Scientist: The target is a glyoxalase/bleomycin resistance protein/dioxygenase, with this sequence: MVKKVDHIGIAVSNLDDALEFYEKVLGMSLQGIEIVEEQKVKVAFLPIGDTEIELLESTDKEGPIAKFIEKKGEGIQHIAYRVDDIEKALEEMRQKGIRLIDEKPRYGAGGAKIAFLHPKSTKGVLVELCQRD

The starting minibinder is: NDPGMTPLERAHARIRELSARLEEKKRRYREENRGRMSPEEIEEEVMYWELAMIAAARFLLSQAQ

This is the structural model for those sequences.
């Protein structure tokens, strides 16, 4: 079923402060920063080994990351697990009675696919399943 | 593979498409459940969808790099 942790998204109140910790204290390297205007989020990508840490800062006091932090504080916003066959994995989740956010995968370039499990079924964690080429 | 678009431009275009679909899903959900669920229950579900969309957006951006 799942093979490895693919990446972890972490909600932070201030990206520059968080980068100080991840770059200077933990010795990680920032790969890049992107702004997603529609989602009102700034994303910093910090690869490490075969996984990636992603820092998520809201660009708006009322954006989804700001709402998450208000309700839950800074911390892990989602965990992504890599799978070999996401359609098969989703069917297994359905048969096991796991509540899904996505009944079908969302598609990226190059055949990559993702889907999300509902936190009501995952002990409160937003779980992503991802299939890479 | 559009010759007028870079991978990063395609990722942002896909994010816009998915974001528009999410807005319609939120609108329908709120409309269909008003009076059947508390506003708090409705907005908690919507919040999870919004958080999932952020995770999807970063996934698409990661592929473009």
């Amino acid at each position: 079923m799942v093979k490895k942790v693919d990446h972890i998204g972490i909600a932070v109140s201030n990206l520059d402060d968080a980068l100080e910790f991840y770059e200077k204290v933990l010795g990680m390297s920032l790969q890049g920063i992107e702004i997603v205007e529609e989602q009102k989020v700034k994303v910093a990508f910090l690869p490490i080994g075969d996984t990636e840490i992603e820092l998520l800062e809201s660009t708006d006091k009322e954006g989804p990351i700001a709402k998450f932090i208000e309700k839950k504080g800074e911390g892990i916003q989602h965990i992504a697990y890599r799978v070999d066959d996401i359609e098969k994995a989703l069917e297994e989740m359905r048969q096991k009675g796991i509540r899904l956010i996505d009944e079908k995968p969302r598609y990226g370039a190059g055949g990559a696919k993702i889907a999300f499990l509902h936190p009501k079924s995952t002990k409160g964690v937003l779980v992503e399943l991802c299939q890479r080429d | 593979n559009d010759p007028g678009m870079t991978p990063l431009e395609r990722a942002h275009a896909r994010i816009r498409e998915l974001s528009a679909r999410l807005e319609e899903k939120k609108r329908r959900y709120r409309e269909e459940n008003r009076g059947r669920m508390s506003p708090e229950e409705i907005e908690e579900e919507v919040m999870y969808w919004e958080l999932a969309m952020i995770a999807a957006a970063r996934f698409l951006l990661s592929q473009a790099q």

All structures and binding effects discussed here are inferred by computation, not observed in experiments.

What happens when the binder takes R14Q in helix 1 and A52M in helix 2?

Colleague: Predicted affinity stays about the same. Glutamine gives up the arginine's hydrogen bond to the backbone of target Y107. Methionine keeps the alanine's packing against target I101 and F116, while exchanging L126 for D102, so there seems to be room for a longer side chain. Only improvements are carried forward, and the starting binder remains the parent sequence.

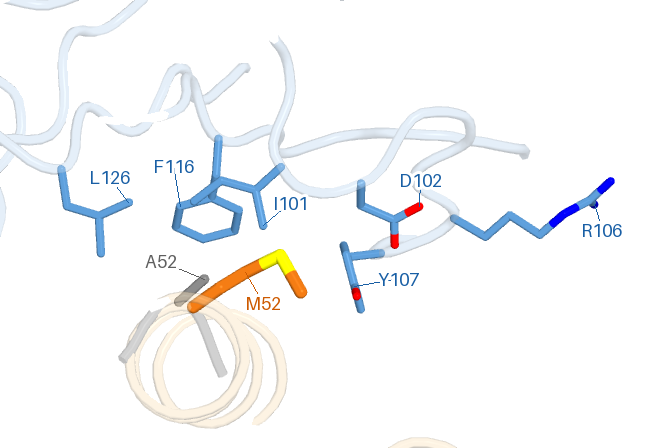
A52M is shown with target I101, D102, F116 and L126, with the old side chain gray, the new one orange and target residues blue. These views use one predicted model apiece and draw its polar contacts as dashes; a bond that most other predictions lack is treated as absent in the text.

Scientist: What about E45D, in helix 2?

Colleague: It is predicted to destabilize the complex. Both glutamate and aspartate form a salt bridge with target R99 and a hydrogen bond to target H118, so the contacts don't explain the drop. Aspartate is one methylene shorter and may reach those partners with less favorable geometry.

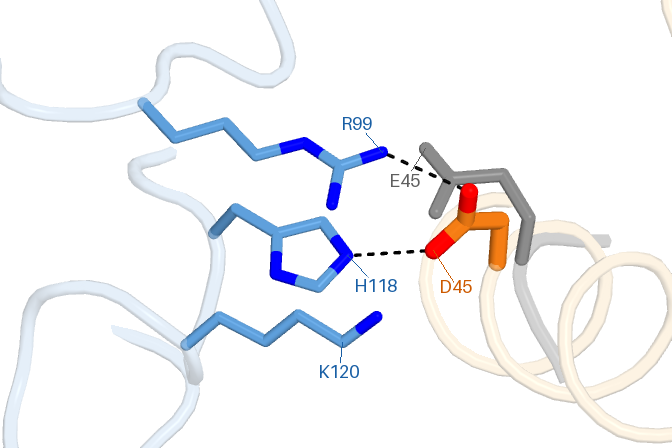
E45D is shown beside target R99, H118 and K120.

Scientist: How does R10Q in helix 1 fare?

Colleague: It scores about level with the parent sequence. Neither side chain makes a lasting contact with the target, which probably explains why removing this positive charge matters so little.

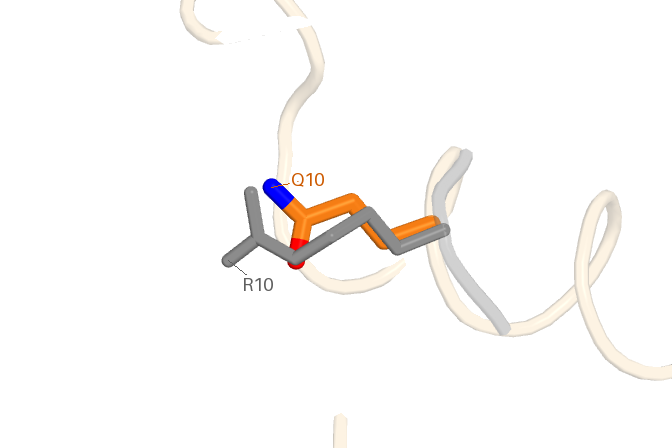
R10Q is shown with no target residue near enough to draw.

Scientist: And A57Y, in helix 2?

Colleague: Predicted binding is essentially unchanged. Alanine rests against target V36, and tyrosine keeps that contact while also reaching target Q39. Meanwhile, binder R16 and S19 lose their packing with target E38, and S19 its hydrogen bond to target Q39. The ring fits, but the gains and losses may cancel.

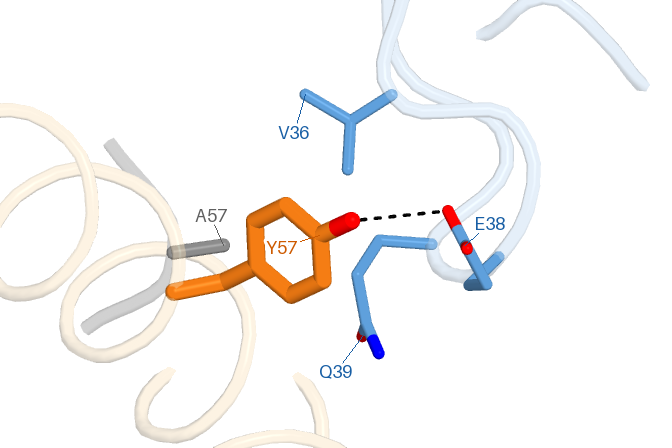
A57Y appears with target V36, E38 and Q39.

Scientist: What comes of pairing H12Y in helix 1 with A52G?

Colleague: That design is a poorer predicted binder. Tyrosine forms a hydrogen bond to target E34, which histidine only grazes, but glycine loses most of the alanine's packing against target I101, F116 and L126. Glycine also tends to weaken helices, making it a plausible cause, although the two substitutions aren't separated.

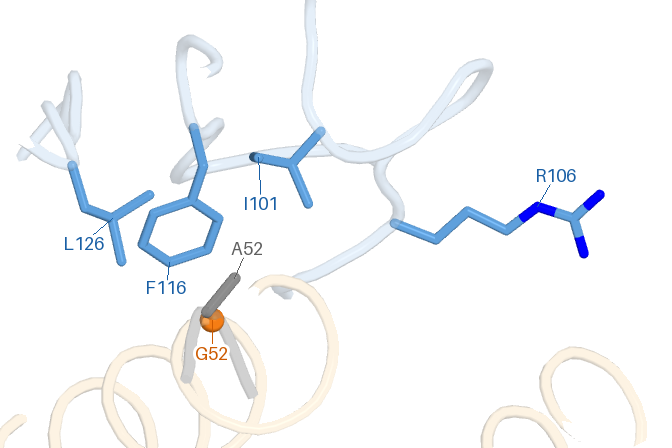
A52G is shown among target I101, R106, F116 and L126.

Scientist: How about E45A with F59Q, both in helix 2?

Colleague: Predicted affinity falls. Alanine cannot make the glutamate's polar links to target R99 and H118. Phenylalanine lies against target A112, I114 and C130, a largely nonpolar patch, whereas the polar glutamine retains only I114. Either loss could be responsible, and a new salt bridge between binder K25 and target D102 apparently doesn't compensate.

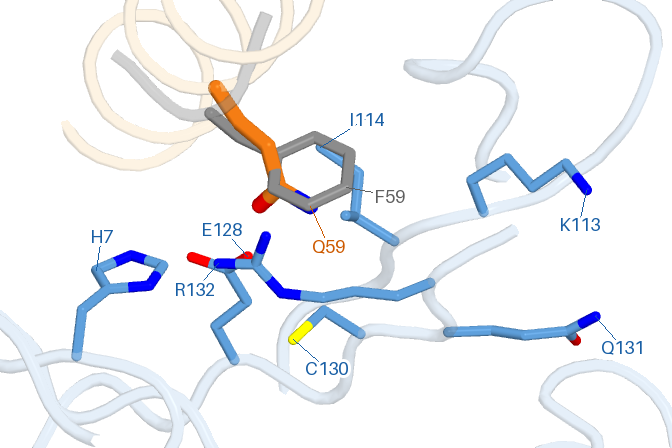
F59Q is shown with nearby target residues, including H7, I114 and C130.

Scientist: Does R16K in helix 1 make a difference?

Colleague: The modelled complex is about as stable as before. Arginine lies against target E38, while lysine only brushes it. The positive charge is preserved, and the closer packing seems to contribute little.

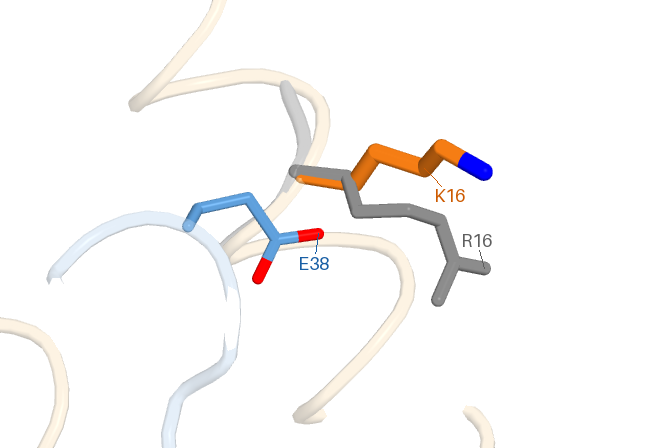
R16K appears next to target E38.

Scientist: What do I15L in helix 1 and Q63I near the end of helix 2 do together?

Colleague: They leave predicted affinity roughly where it is. Leucine loses the faint contacts that binder I15 has with target V36 and E38. At position 63, isoleucine settles against target A109 and A112, which glutamine hardly reaches. A nonpolar side chain suits those alanines, but the pair brings no net benefit.

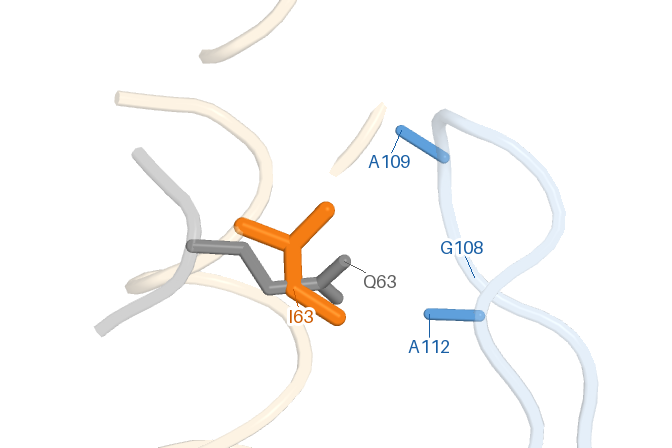
Q63I is shown with target G108, A109 and A112.

Scientist: And E45Y combined with Q63T?

Colleague: This design scores far below the parent sequence. Tyrosine packs against target R99 and H118 and hydrogen bonds to R99, but being neutral, it cannot replace the salt bridge. Threonine gains packing and a backbone hydrogen bond at target A109. Since position 63 tolerates isoleucine and position 45 is sensitive even to aspartate, losing the glutamate is the likelier cause.

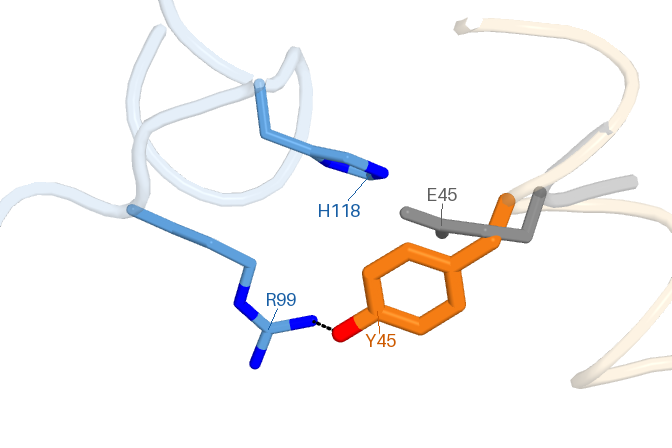
E45Y is shown beside target R99 and H118.

Scientist: What happens with E45P and A56D, both in helix 2?

Colleague: They are predicted to destabilize the complex severely. Proline loses the links to target R99 and H118, and it lacks the backbone hydrogen that a helix normally uses for bonding. Aspartate keeps the alanine's contact with target F116 and adds a salt bridge to target R106, but placing a charge against an aromatic ring may carry a cost. Both substitutions could contribute.

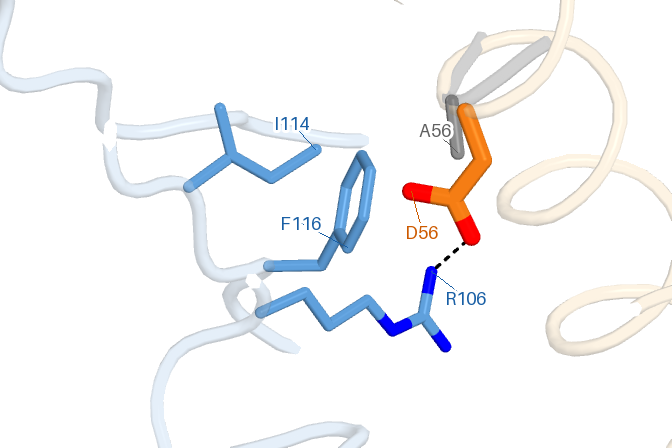
A56D appears with target R106, I114 and F116.

Scientist: How does the binder respond to E50V and A57F, along that same helix?

Colleague: Its predicted affinity falls sharply. Valine preserves the glutamate's packing against target P64 but loses the salt bridge to target K67. Phenylalanine touches target V36 and Q39, just as tyrosine does at position 57. Because that tyrosine is tolerated, suspicion falls mainly on E50V, though no design tests it alone.

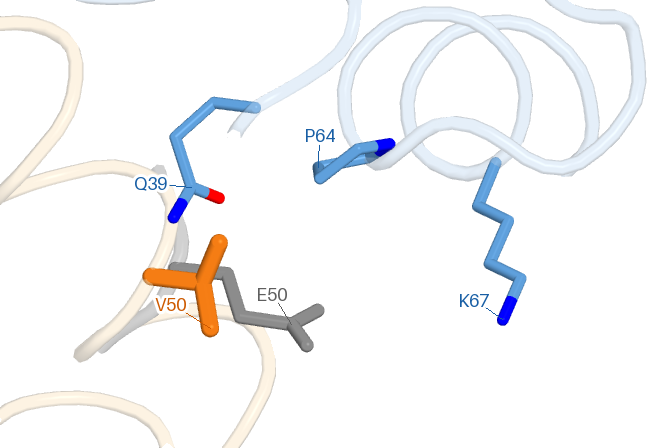
E50V is shown near target Q39, P64 and K67.

Scientist: What about Q63S by itself?

Colleague: It is neither a better nor a poorer predicted binder. Glutamine skims target A109 and A112, and the smaller serine skims target A112 and R132. Neither is closely engaged, which fits a permissive position at the edge of the interface.

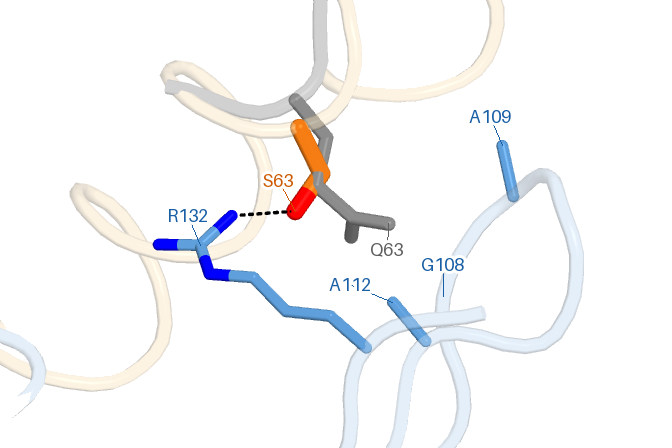
Q63S is shown with target G108, A109, A112 and R132.

Scientist: And L8Q, early in helix 1?

Colleague: The design scores about the same as the parent sequence. Leucine leans on target E34, while glutamine has no persistent partner. A contact between a nonpolar side chain and a charged residue may simply be worth little here.

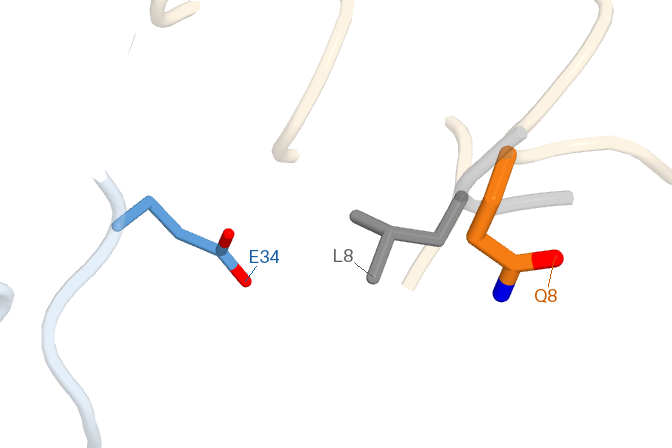
L8Q appears beside target E34.

Scientist: What is the result of E50Y together with F59V?

Colleague: It is a much poorer predicted binder. Tyrosine stays against target P64 but gives up the salt bridge to target K67. Valine reaches only target I114, where phenylalanine also covers A112 and C130. Being nonpolar may not be enough if the side chain is too short to span that patch, but the two effects can't be separated.

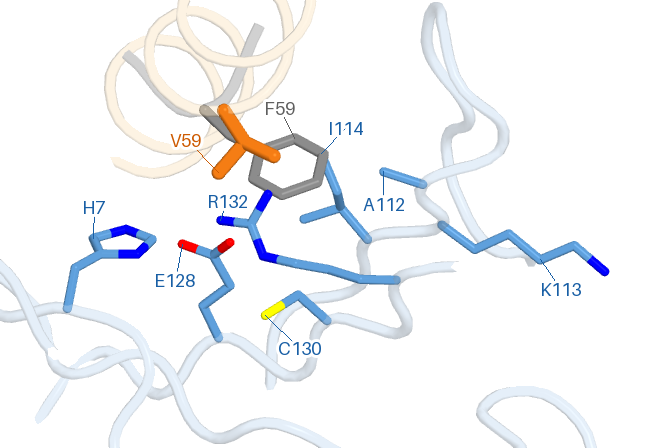
F59V is shown among target residues including A112, I114 and C130.

Scientist: How do L18R in helix 1 and Y48I in helix 2 fare?

Colleague: Predicted affinity rises, and this design becomes the parent sequence. Leucine has no regular target contact, and arginine just reaches target Y107. Isoleucine keeps the tyrosine's packing against target H118 and P119 and adds I101, so a compact, branched side chain may fit this surface better. Nearby, binder M47 gains contacts with target K67 and F68, and in helix 1 binder R14 now hydrogen bonds to the backbone of target G108. Neither substitution is tested alone, so the credit belongs to the pair.

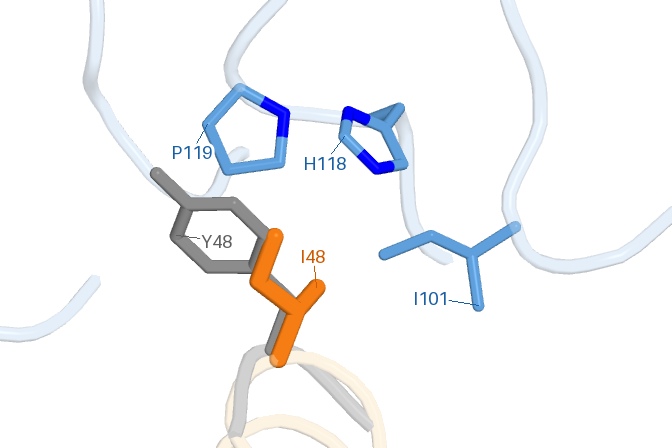
Y48I is shown with target I101, H118 and P119.

Scientist: With those two in place, what do E45G and E50Q do?

Colleague: They are predicted to destabilize the complex greatly. Glycine abandons target R99 and H118 and may loosen the helix. Glutamine still packs against target P64 and gains a hydrogen bond to target Q39, but the salt bridge to target K67 is gone. Removing two acids that face basic target residues plausibly accounts for the size of the drop.

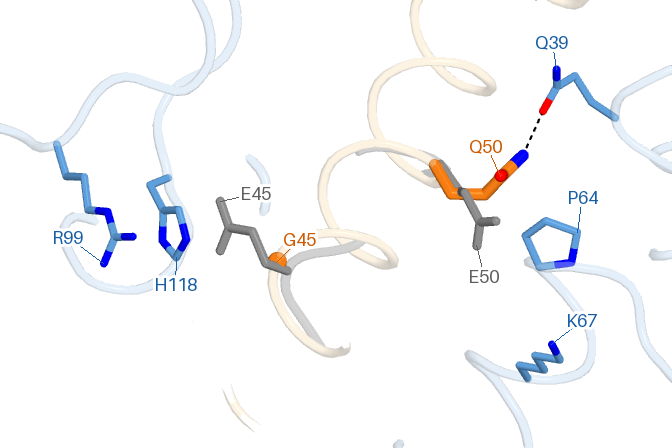
E50Q and E45G appear with target Q39, P64, K67, R99 and H118.

Scientist: What about R14M?

Colleague: Predicted affinity holds about steady, so the parent sequence is retained. The arginine's hydrogen bond to the backbone of target G108 disappears, and methionine makes only glancing contact with target Y107. Together with the design containing R14Q, this suggests that hydrogen bonding from this position is dispensable.

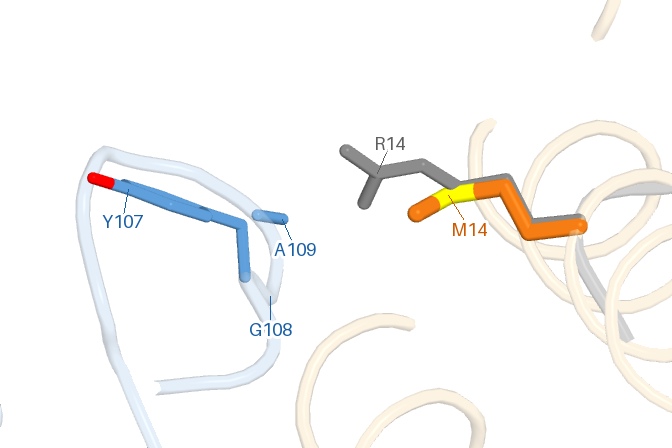
R14M is shown near target Y107, G108 and A109.

Scientist: And R58A, in helix 2?

Colleague: It is predicted to stabilize the complex, and it is kept. Arginine forms salt bridges with target E52 and E54, hydrogen bonds to target H7, and packs against that histidine and target V43, F45 and E54. Alanine only grazes the last three. Elsewhere, binder F59 gains packing against target H7, binder H12 hydrogen bonds to target E34, and the backbone of binder L51 regains a hydrogen bond to target Q77.

The contacts lost at position 58 would suggest the opposite outcome. One possibility is that stripping water from a bulky, charged arginine and fitting it into this site costs more than its salt bridges return, while alanine lets the neighboring residues settle.

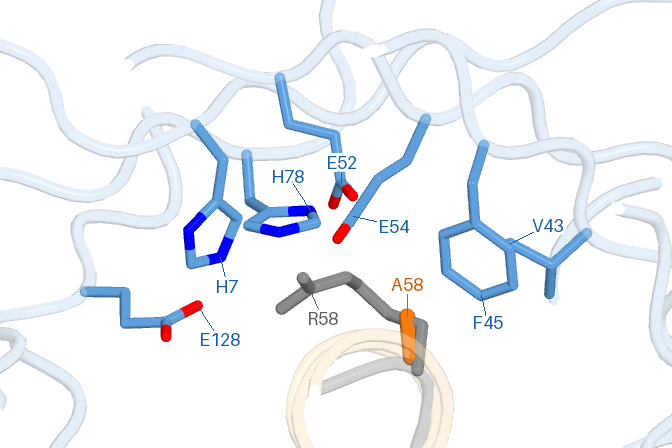
R58A is shown with target H7, V43, F45, E52, E54, H78 and E128.

Scientist: Which design is best overall?

Colleague: The one carrying L18R, Y48I and R58A, which is a far better predicted binder than the starting design and has a confidently modelled interface. Its sequence is: NDPGMTPLERAHARIRERSARLEEKKRRYREENRGRMSPEEIEEEVMIWELAMIAAAAFLLSQAQ

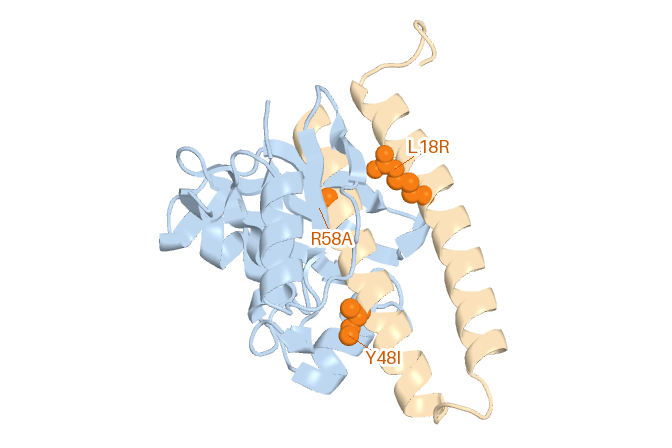
The whole final complex is shown with the target pale blue, the binder pale orange and the side chains changed by L18R, Y48I and R58A as orange spheres.

Scientist: What does this target want from a binder?

Colleague: The predictions favor an interface carried by helix 2. Binder position 45 prefers glutamate, facing target R99 and H118: every design that replaces it scores lower, even with aspartate alone. Glutamate also looks preferable at position 50, near target P64 and K67, although it is only ever replaced alongside another substitution and its salt bridge is absent from the final model.

For packing, the predictions favor isoleucine at binder position 48, against target I101, H118 and P119, in combination with arginine at binder position 18. They also point to a large nonpolar residue such as phenylalanine at 59, again on the evidence of paired substitutions. Position 58 does better with a small alanine than with arginine, despite the target acids nearby. Binder L51, I54 and A55 pack against the target too, but are never varied.

Binder positions 8, 10, 14, 16, 57 and 63 each tolerate a single substitution without gain. The predictions argue against removing the two glutamates or shrinking F59 and, less certainly, against glycine or proline in helix 2 or an acid at position 56. They favor side chains that fit their surroundings, and an extra salt bridge or hydrogen bond is no guarantee of that.